User: The target is a DUF2513 domain-containing protein.

Target sequence: MIDYFSLYKTCLQVISEKKPKQLFDFVNYMSEEKVITDALASGTNQELLMQDTLEVVRNLVDDGLVRATPLRTKDGEDYFFDGLTTSGHSYLEALKSPDFLARAKTFLKEEGIPLTPQAVTKALANLFL

Starting minibinder sequence: MSEDERDLEELRRLRREKREAKRGFLRRLEELAARTEEERARAGGDEERIERIDEEFVDRALELLAGHMLEHHGYMIMIHRVQMRMRRRR

Here is the predicted structure of the unmutated complex.
Amino acid sequence: MIDYFSLYKTCLQVISEKKPKQLFDFVNYMSEEKVITDALASGTNQELLMQDTLEVVRNLVDDGLVRATPLRTKDGEDYFFDGLTTSGHSYLEALKSPDFLARAKTFLKEEGIPLTPQAVTKALANLFL
Amino acid sequence: MSEDERDLEELRRLRREKREAKRGFLRRLEELAARTEEERARAGGDEERIERIDEEFVDRALELLAGHMLEHHGYMIMIHRVQMRMRRRR
Repeated sequence: MIDYFSLYKTCLQVISEKKPKQLFDFVNYMSEEKVITDALASGTNQELLMQDTLEVVRNLVDDGLVRATPLRTKDGEDYFFDGLTTSGHSYLEALKSPDFLARAKTFLKEEGIPLTPQAVTKALANLFL
Repeated sequence: MSEDERDLEELRRLRREKREAKRGFLRRLEELAARTEEERARAGGDEERIERIDEEFVDRALELLAGHMLEHHGYMIMIHRVQMRMRRRR
């Protein structure tokens, strides 16, 4: 069974760190990741795992976490990727850290956001827009 | 009702609940901000007290955000499972 928590986290990490240009590049990078190699070693069907991974990408784009331009090609689904959105980076940091609150607070200070109710409210509301 | 029709109805429900969860988060955040502004007003020009009030607000606002992100992630997973169930039937 696929660990969807790890799959979503890994997809965000790959897009952020490896900066694939298109879906083929993304799939190649993903093929080396532990979440994928562990699933294959445990007997997960490769085509179903590919379908799961592509569904992650669709959902991350739909939720505004990954910046990508969908392509409709003769050969099927593709994307031009342009990394993570601000919301995507914040979401990935939350998935990576049990100390999310402390890191989010540091982030607000480093971005120069005034620590007033209106400024912080506006900043936090934009994390998932 | 077919399995596909039940799954499509479940997706609509989960997507609606996910949108409602986001609106609930924003509403609670705005309510917290409004209460904090009232506290700041009662502090007058006491800059040290205002600084403490604002720091407490940030801590509470980040707790609301953390809860919202967990809820959002839960909906993403539930939606994903329905989507894959439908795809596997094709």

Model: All structures and binding effects discussed here are computed predictions, not measurements.

User: What does R81M do to the starting binder?

Model: It is predicted to be harmless, with no real gain. Arg81, on the binder's second helix, lies against the target's Tyr4, and methionine does the same. That contact apparently needs no positive charge. The starting design remains the incumbent, the best so far and the base for the next candidate.

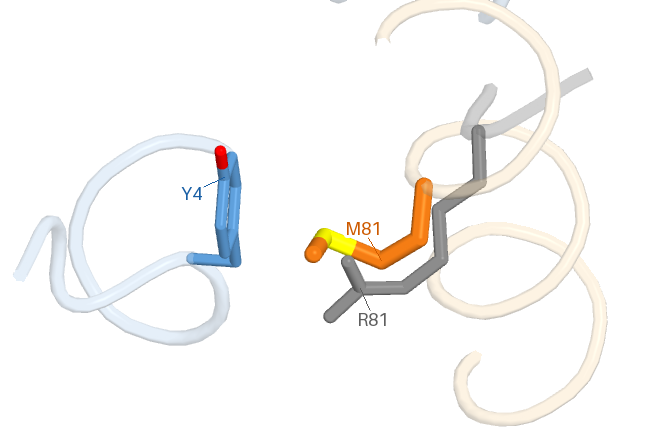
R81M beside target Tyr4, with the old side chain in gray, the new one in orange and the target residue in blue. Dashes in these pictures mark polar contacts in a single prediction; a bond that most other predictions lack is treated as absent in the text.

User: How does F57L fare?

Model: The score is about level. Phe57, on the binder's second helix, rests on the target's Pro117 and Val120, while the smaller leucine makes no lasting contact. Binder Leu29 also loses target Leu124. These contacts seem dispensable, and the incumbent stays.

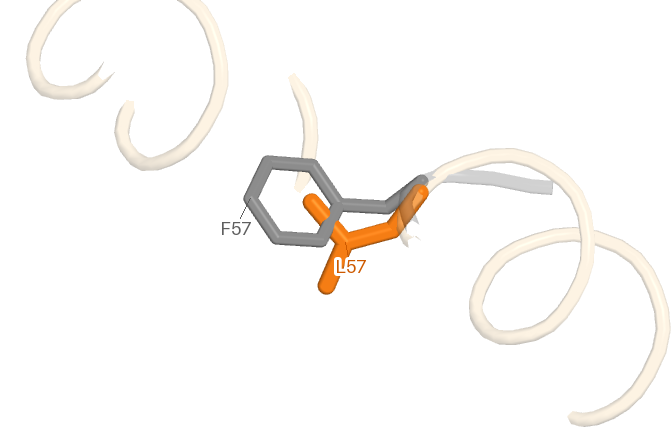
F57L, with the old binder laid onto the new pose and no target residue near enough to draw.

User: What about H80Q?

Model: The calculation has no clear preference. The binder's His80 sits among target Tyr4, Tyr8, Asp52, Glu55 and Val56, hydrogen bonding to Tyr8 and Asp52. Glutamine keeps those bonds and adds others to target Asn59 and the Asp52 backbone, but packs less widely, and binder Ile77 loses target Tyr8. The extra bonding may offset the lost packing. His80 stays.

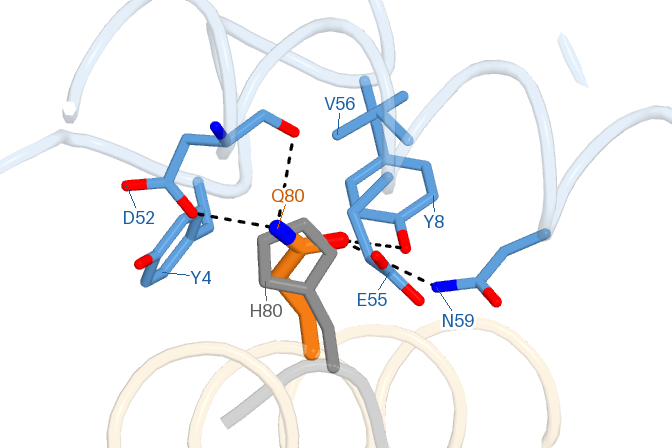
H80Q among target Tyr4, Tyr8, Asp52, Glu55, Val56 and Asn59.

User: And E37W, on the first helix?

Model: This candidate roughly ties with the incumbent. Binder Glu37 touches target Pro117 and hydrogen bonds to Gln118, whereas tryptophan finds no stable partner despite its size. Binder His68 also parts from target Phe128. The glutamate's contacts seem to contribute little, and the substitution is not kept.

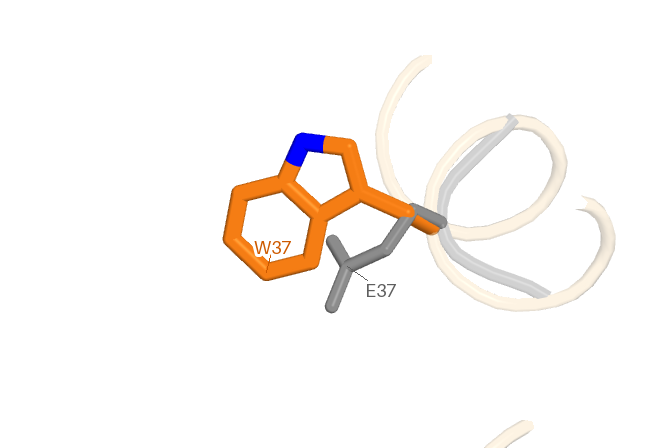
E37W, with the old binder superimposed on the new pose and no target residue close enough to show.

User: What happens with A66H?

Model: It is favored by the calculation. Ala66, on the binder's second helix, reaches only the target's Phe100. Histidine keeps that contact, extends to target Ala94 and hydrogen bonds to its backbone, although binder Glu37 slips off target Pro117. The gain plausibly comes from a ring that fills spare room while offering a polar group to the backbone. The A66H candidate becomes the incumbent.

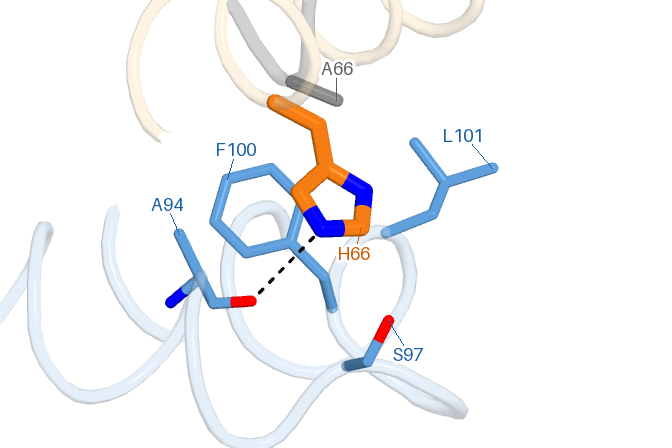
A66H with target Ala94, Ser97, Phe100 and Leu101.

User: How does I77F compare with that incumbent?

Model: It is predicted to be very harmful. Ile77, on the binder's second helix, fits against the target's Tyr4. With phenylalanine, the complex has no reliably predicted arrangement, so new contacts cannot be read. The rigid ring may be too bulky for this spot, but that is an inference. Ile77 is retained.

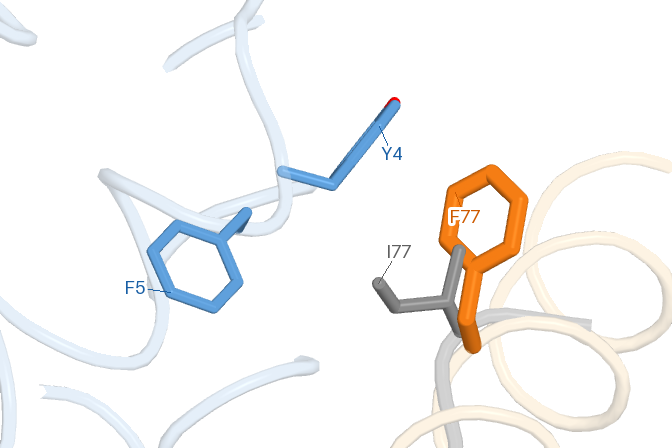
I77F near target Tyr4 and Phe5.

User: What is the effect of R40I?

Model: It is neutral by the score. Arg40, on the binder's first helix, leans on target Pro117, as does isoleucine. Binder Glu37 regains that proline, while binder Lys22 loses a backbone hydrogen bond to target Leu129 and binder Arg88 leaves target Leu48. Hydrocarbon alone seems sufficient beside the proline, but the incumbent stands.

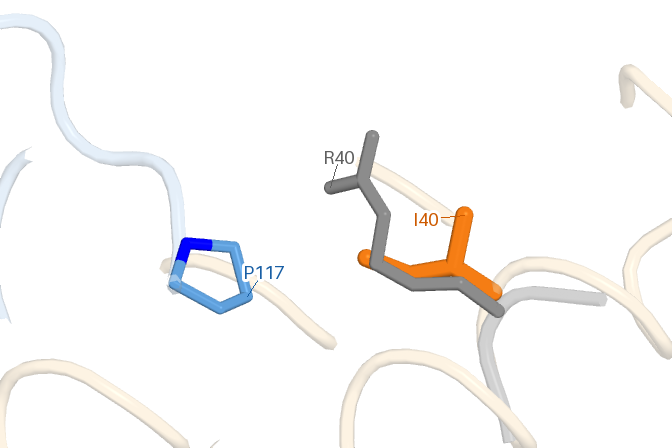
R40I beside target Pro117.

User: And R40Q at the same position?

Model: Again the calculation sees little difference. Glutamine only grazes target Pro117, where arginine rests against it, and binder Leu65 loses target Phe128. With charged, hydrophobic and neutral polar side chains all faring alike, position 40 looks permissive. Arg40 stays.

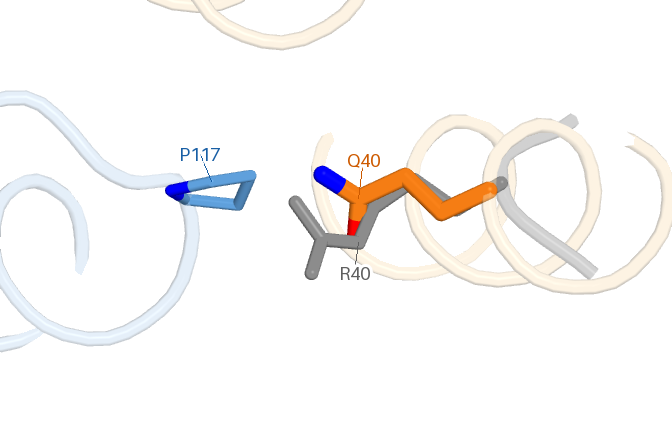
R40Q beside target Pro117.

User: What does K18Y do?

Model: This candidate is inferior by the score. Lys18, on the binder's first helix, forms a salt bridge with the target's Asp63. Tyrosine has no charge to pair with it and holds no consistent contact. Binder His72 gains packing against that aspartate, but binder Lys22 loses its bond to the backbone of target Leu129. The missing charge pair is the likely cost, and Lys18 is kept.

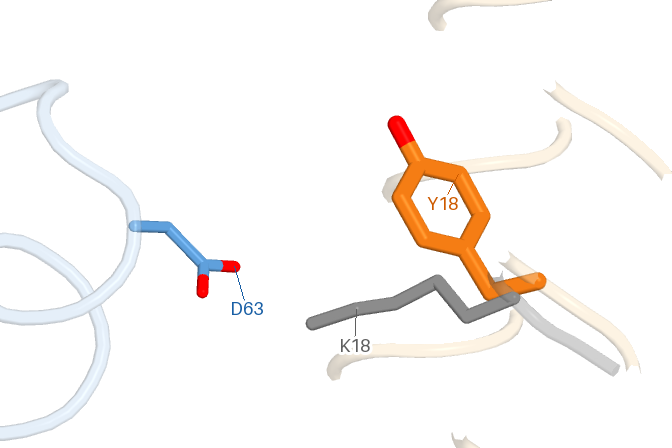
K18Y with target Asp63.

User: How about Q83Y?

Model: The calculation strongly disfavors it. Gln83, late in the binder's second helix, lies against target Glu55 and hydrogen bonds to Asn59. Tyrosine still touches Glu55 but drops the bond. Binder Met76 also loses target Asp63 and Tyr91, and binder Arg87 stops packing against target Glu55. The ring probably both removes a well-placed amide and disturbs its neighbors. The incumbent is unchanged.

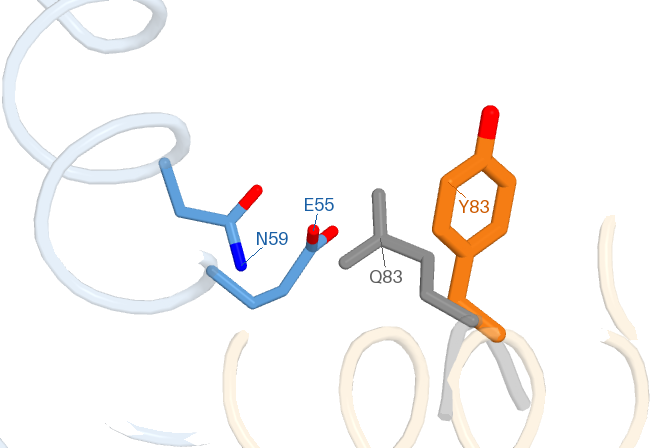
Q83Y with target Glu55 and Asn59.

User: What comes of R87Q?

Model: It is predicted to make little difference. Arg87, near the binder's C-terminus, forms a salt bridge with target Glu55 but also sits near the positive target Arg58. Glutamine hydrogen bonds to Glu55 instead, and binder Glu37 regains target Pro117. Giving up an attraction and a repulsion together may cancel out. The substitution is not adopted.

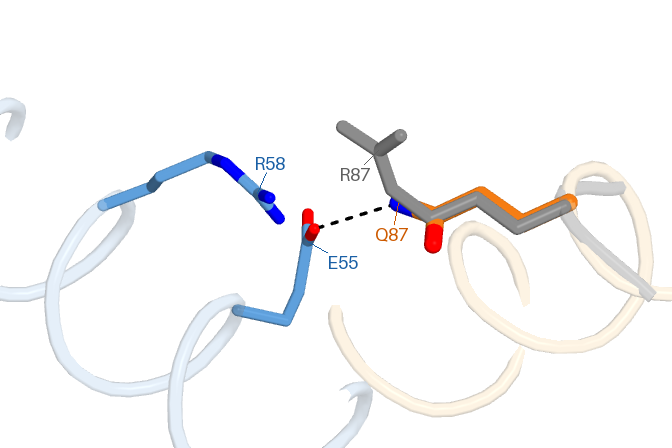
R87Q with target Glu55 and Arg58.

User: And D54T?

Model: The score hardly moves. Asp54, on the binder's second helix, contacts target Pro117, while threonine merely brushes target Leu115. Binder Glu37 picks up the proline, and binder Val58 loses the leucine. This looks like a minor reshuffle along the target's surface, and the incumbent holds.

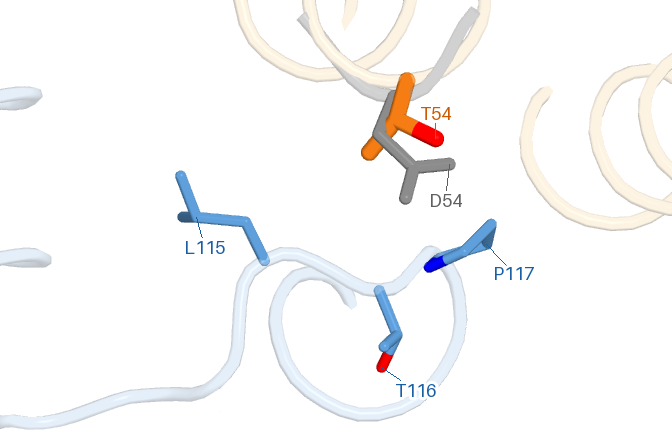
D54T near target Leu115, Thr116 and Pro117.

User: How does R87Y fare?

Model: It is far superior by the score. In place of arginine's position between target Glu55 and Arg58, tyrosine settles against target Leu48 and Gln51. Binder His72 gains target Phe128, and binder Gln83 adds a hydrogen bond to target Glu55. In exchange, the binder loses Lys22's bond to target Leu129, Met84's contact with target Glu55 and Arg88's salt bridge to target Asp52.

Since glutamine also removes the charge without a gain, the ring's new packing is the likelier cause. The incumbent now carries A66H+R87Y.

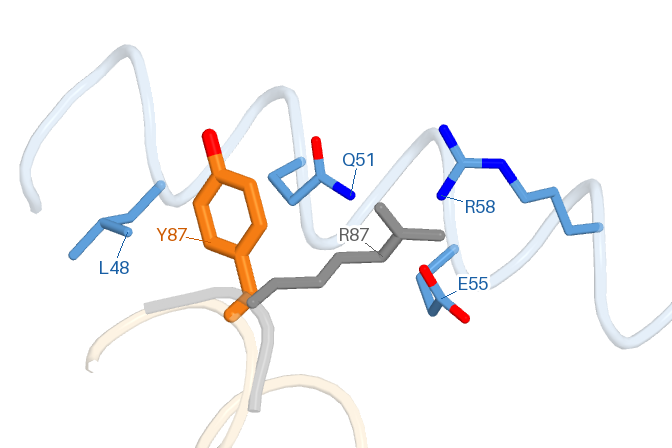
R87Y with target Leu48, Gln51, Glu55 and Arg58.

User: What happens with M76E?

Model: It is heavily disfavored by the calculation. Met76, on the binder's second helix, nestles among target Tyr8, Asn59, Leu60, Asp63 and Tyr91. With glutamate, the prediction cannot place the binder with confidence. Burying a negative charge among aromatic and aliphatic groups, next to an aspartate, would probably be costly. Met76 stays.

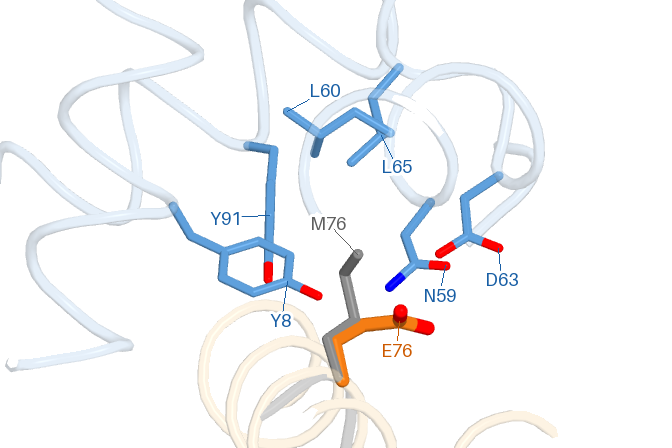
M76E among target Tyr8, Asn59, Leu60, Asp63, Leu65 and Tyr91.

User: What about E63L?

Model: This substitution is predicted to be harmful. The binder's Glu63, on the second helix, scarcely reaches target Leu101, and leucine makes fuller contact with it. However, binder Met69 loses target Phe100, and binder His72 loses target Phe128. The local hydrophobic gain may come at the expense of packing farther along the helix. The incumbent keeps Glu63.

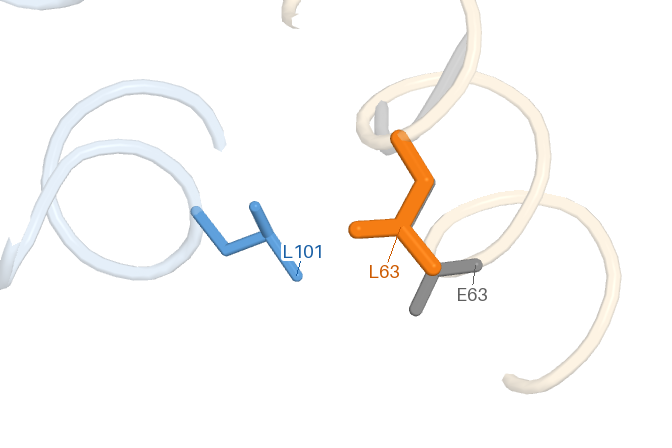
E63L beside target Leu101.

User: What does Y87E do?

Model: By the score, it is far inferior. The binder gives up Tyr87's packing on target Leu48 and Gln51 and puts a negative charge near target Glu55. The contacts that binder Lys22, Met84 and Arg88 lose with tyrosine return, but binder His68 and His72 leave target Phe128, and binder Met76 leaves target Leu60. Lost packing and repulsion probably both contribute. Tyr87 is retained.

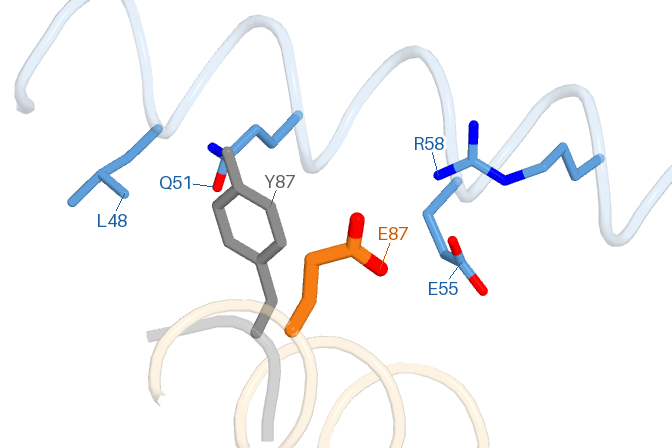
Y87E with target Leu48, Gln51, Glu55 and Arg58.

User: How does M69I compare?

Model: It is predicted to be helpful. Met69, midway along the binder's second helix, touches target Ser90, Tyr91, Ala94, Phe100 and Phe128. Isoleucine trades the phenylalanines for the target's terminal Leu129 and keeps the rest. Binder Lys22 shifts its hydrogen bond from the backbone of target Phe128 to that of Leu129, which binder His72 now also touches. Binder His73 adds a backbone hydrogen bond with target Tyr91, while binder His66 loses target Ser97.

The shorter, branched side chain may let the target's tail settle more snugly. This candidate becomes the incumbent.

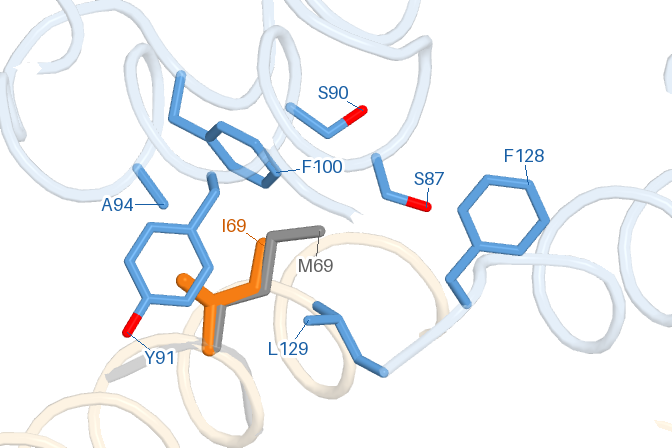
M69I with target Ser90, Tyr91, Ala94, Phe100, Phe128 and Leu129.

User: And F57R?

Model: The calculation rates it about even with the incumbent. Arginine keeps binder Phe57's contact with target Pro117 but not Val120. Binder Val58 leaves target Lys105 and gains Thr116, Pro117 and Val120, perhaps compensating, while binder Arg40 loses the proline. As with leucine, the aromatic ring appears unnecessary here. The incumbent stays.

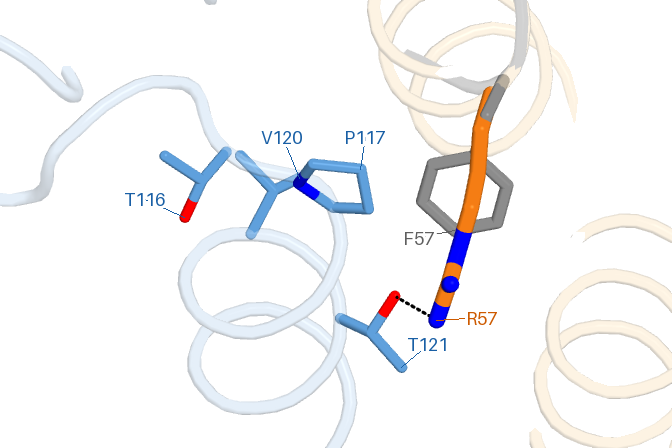
F57R near target Thr116, Pro117, Val120 and Thr121.

User: Which design is best overall?

Model: The candidate carrying A66H+M69I+R87Y is far superior to the start by the score, and its interface is predicted with confidence.

Final sequence: MSEDERDLEELRRLRREKREAKRGFLRRLEELAARTEEERARAGGDEERIERIDEEFVDRALELLHGHILEHHGYMIMIHRVQMRMYRRR

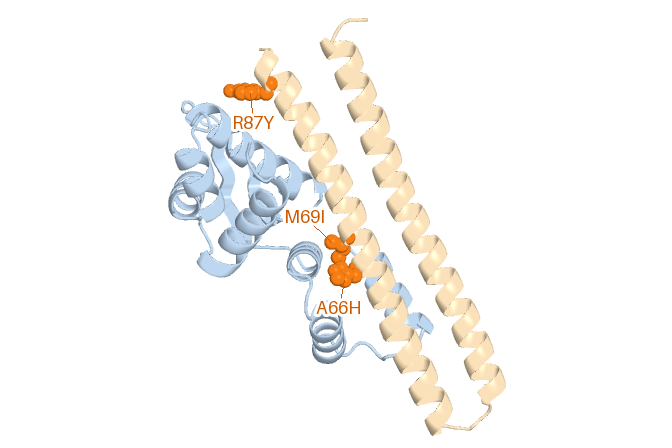
The whole final complex, with the target in pale blue, the binder in pale orange and the side chains changed by A66H+M69I+R87Y as orange spheres.

User: What does this target want from a binder?

Model: The predictions favor an interface carried mainly by the binder's second helix. They prefer histidine at 66 to reach the backbone of target Ala94, a compact branched hydrophobe at 69 against target Tyr91 and Leu129, and tyrosine at 87 against target Leu48 and Gln51. They also favor keeping the binder's hydrophobic Met76 and Ile77, its Gln83 amide facing target Asn59 and, on the first helix, its positive Lys18 opposite target Asp63.

Binder positions 37, 40, 54, 57 and 81 tolerate the substitutions tried without benefiting, and position 80 accepts either histidine or glutamine as a hydrogen-bonding partner. The predictions argue against glutamate at binder positions 76 or 87, bulky aromatic rings at 77 or 83, trading the charge at 18 for tyrosine, and leucine at 63, where a new contact comes with lost packing elsewhere.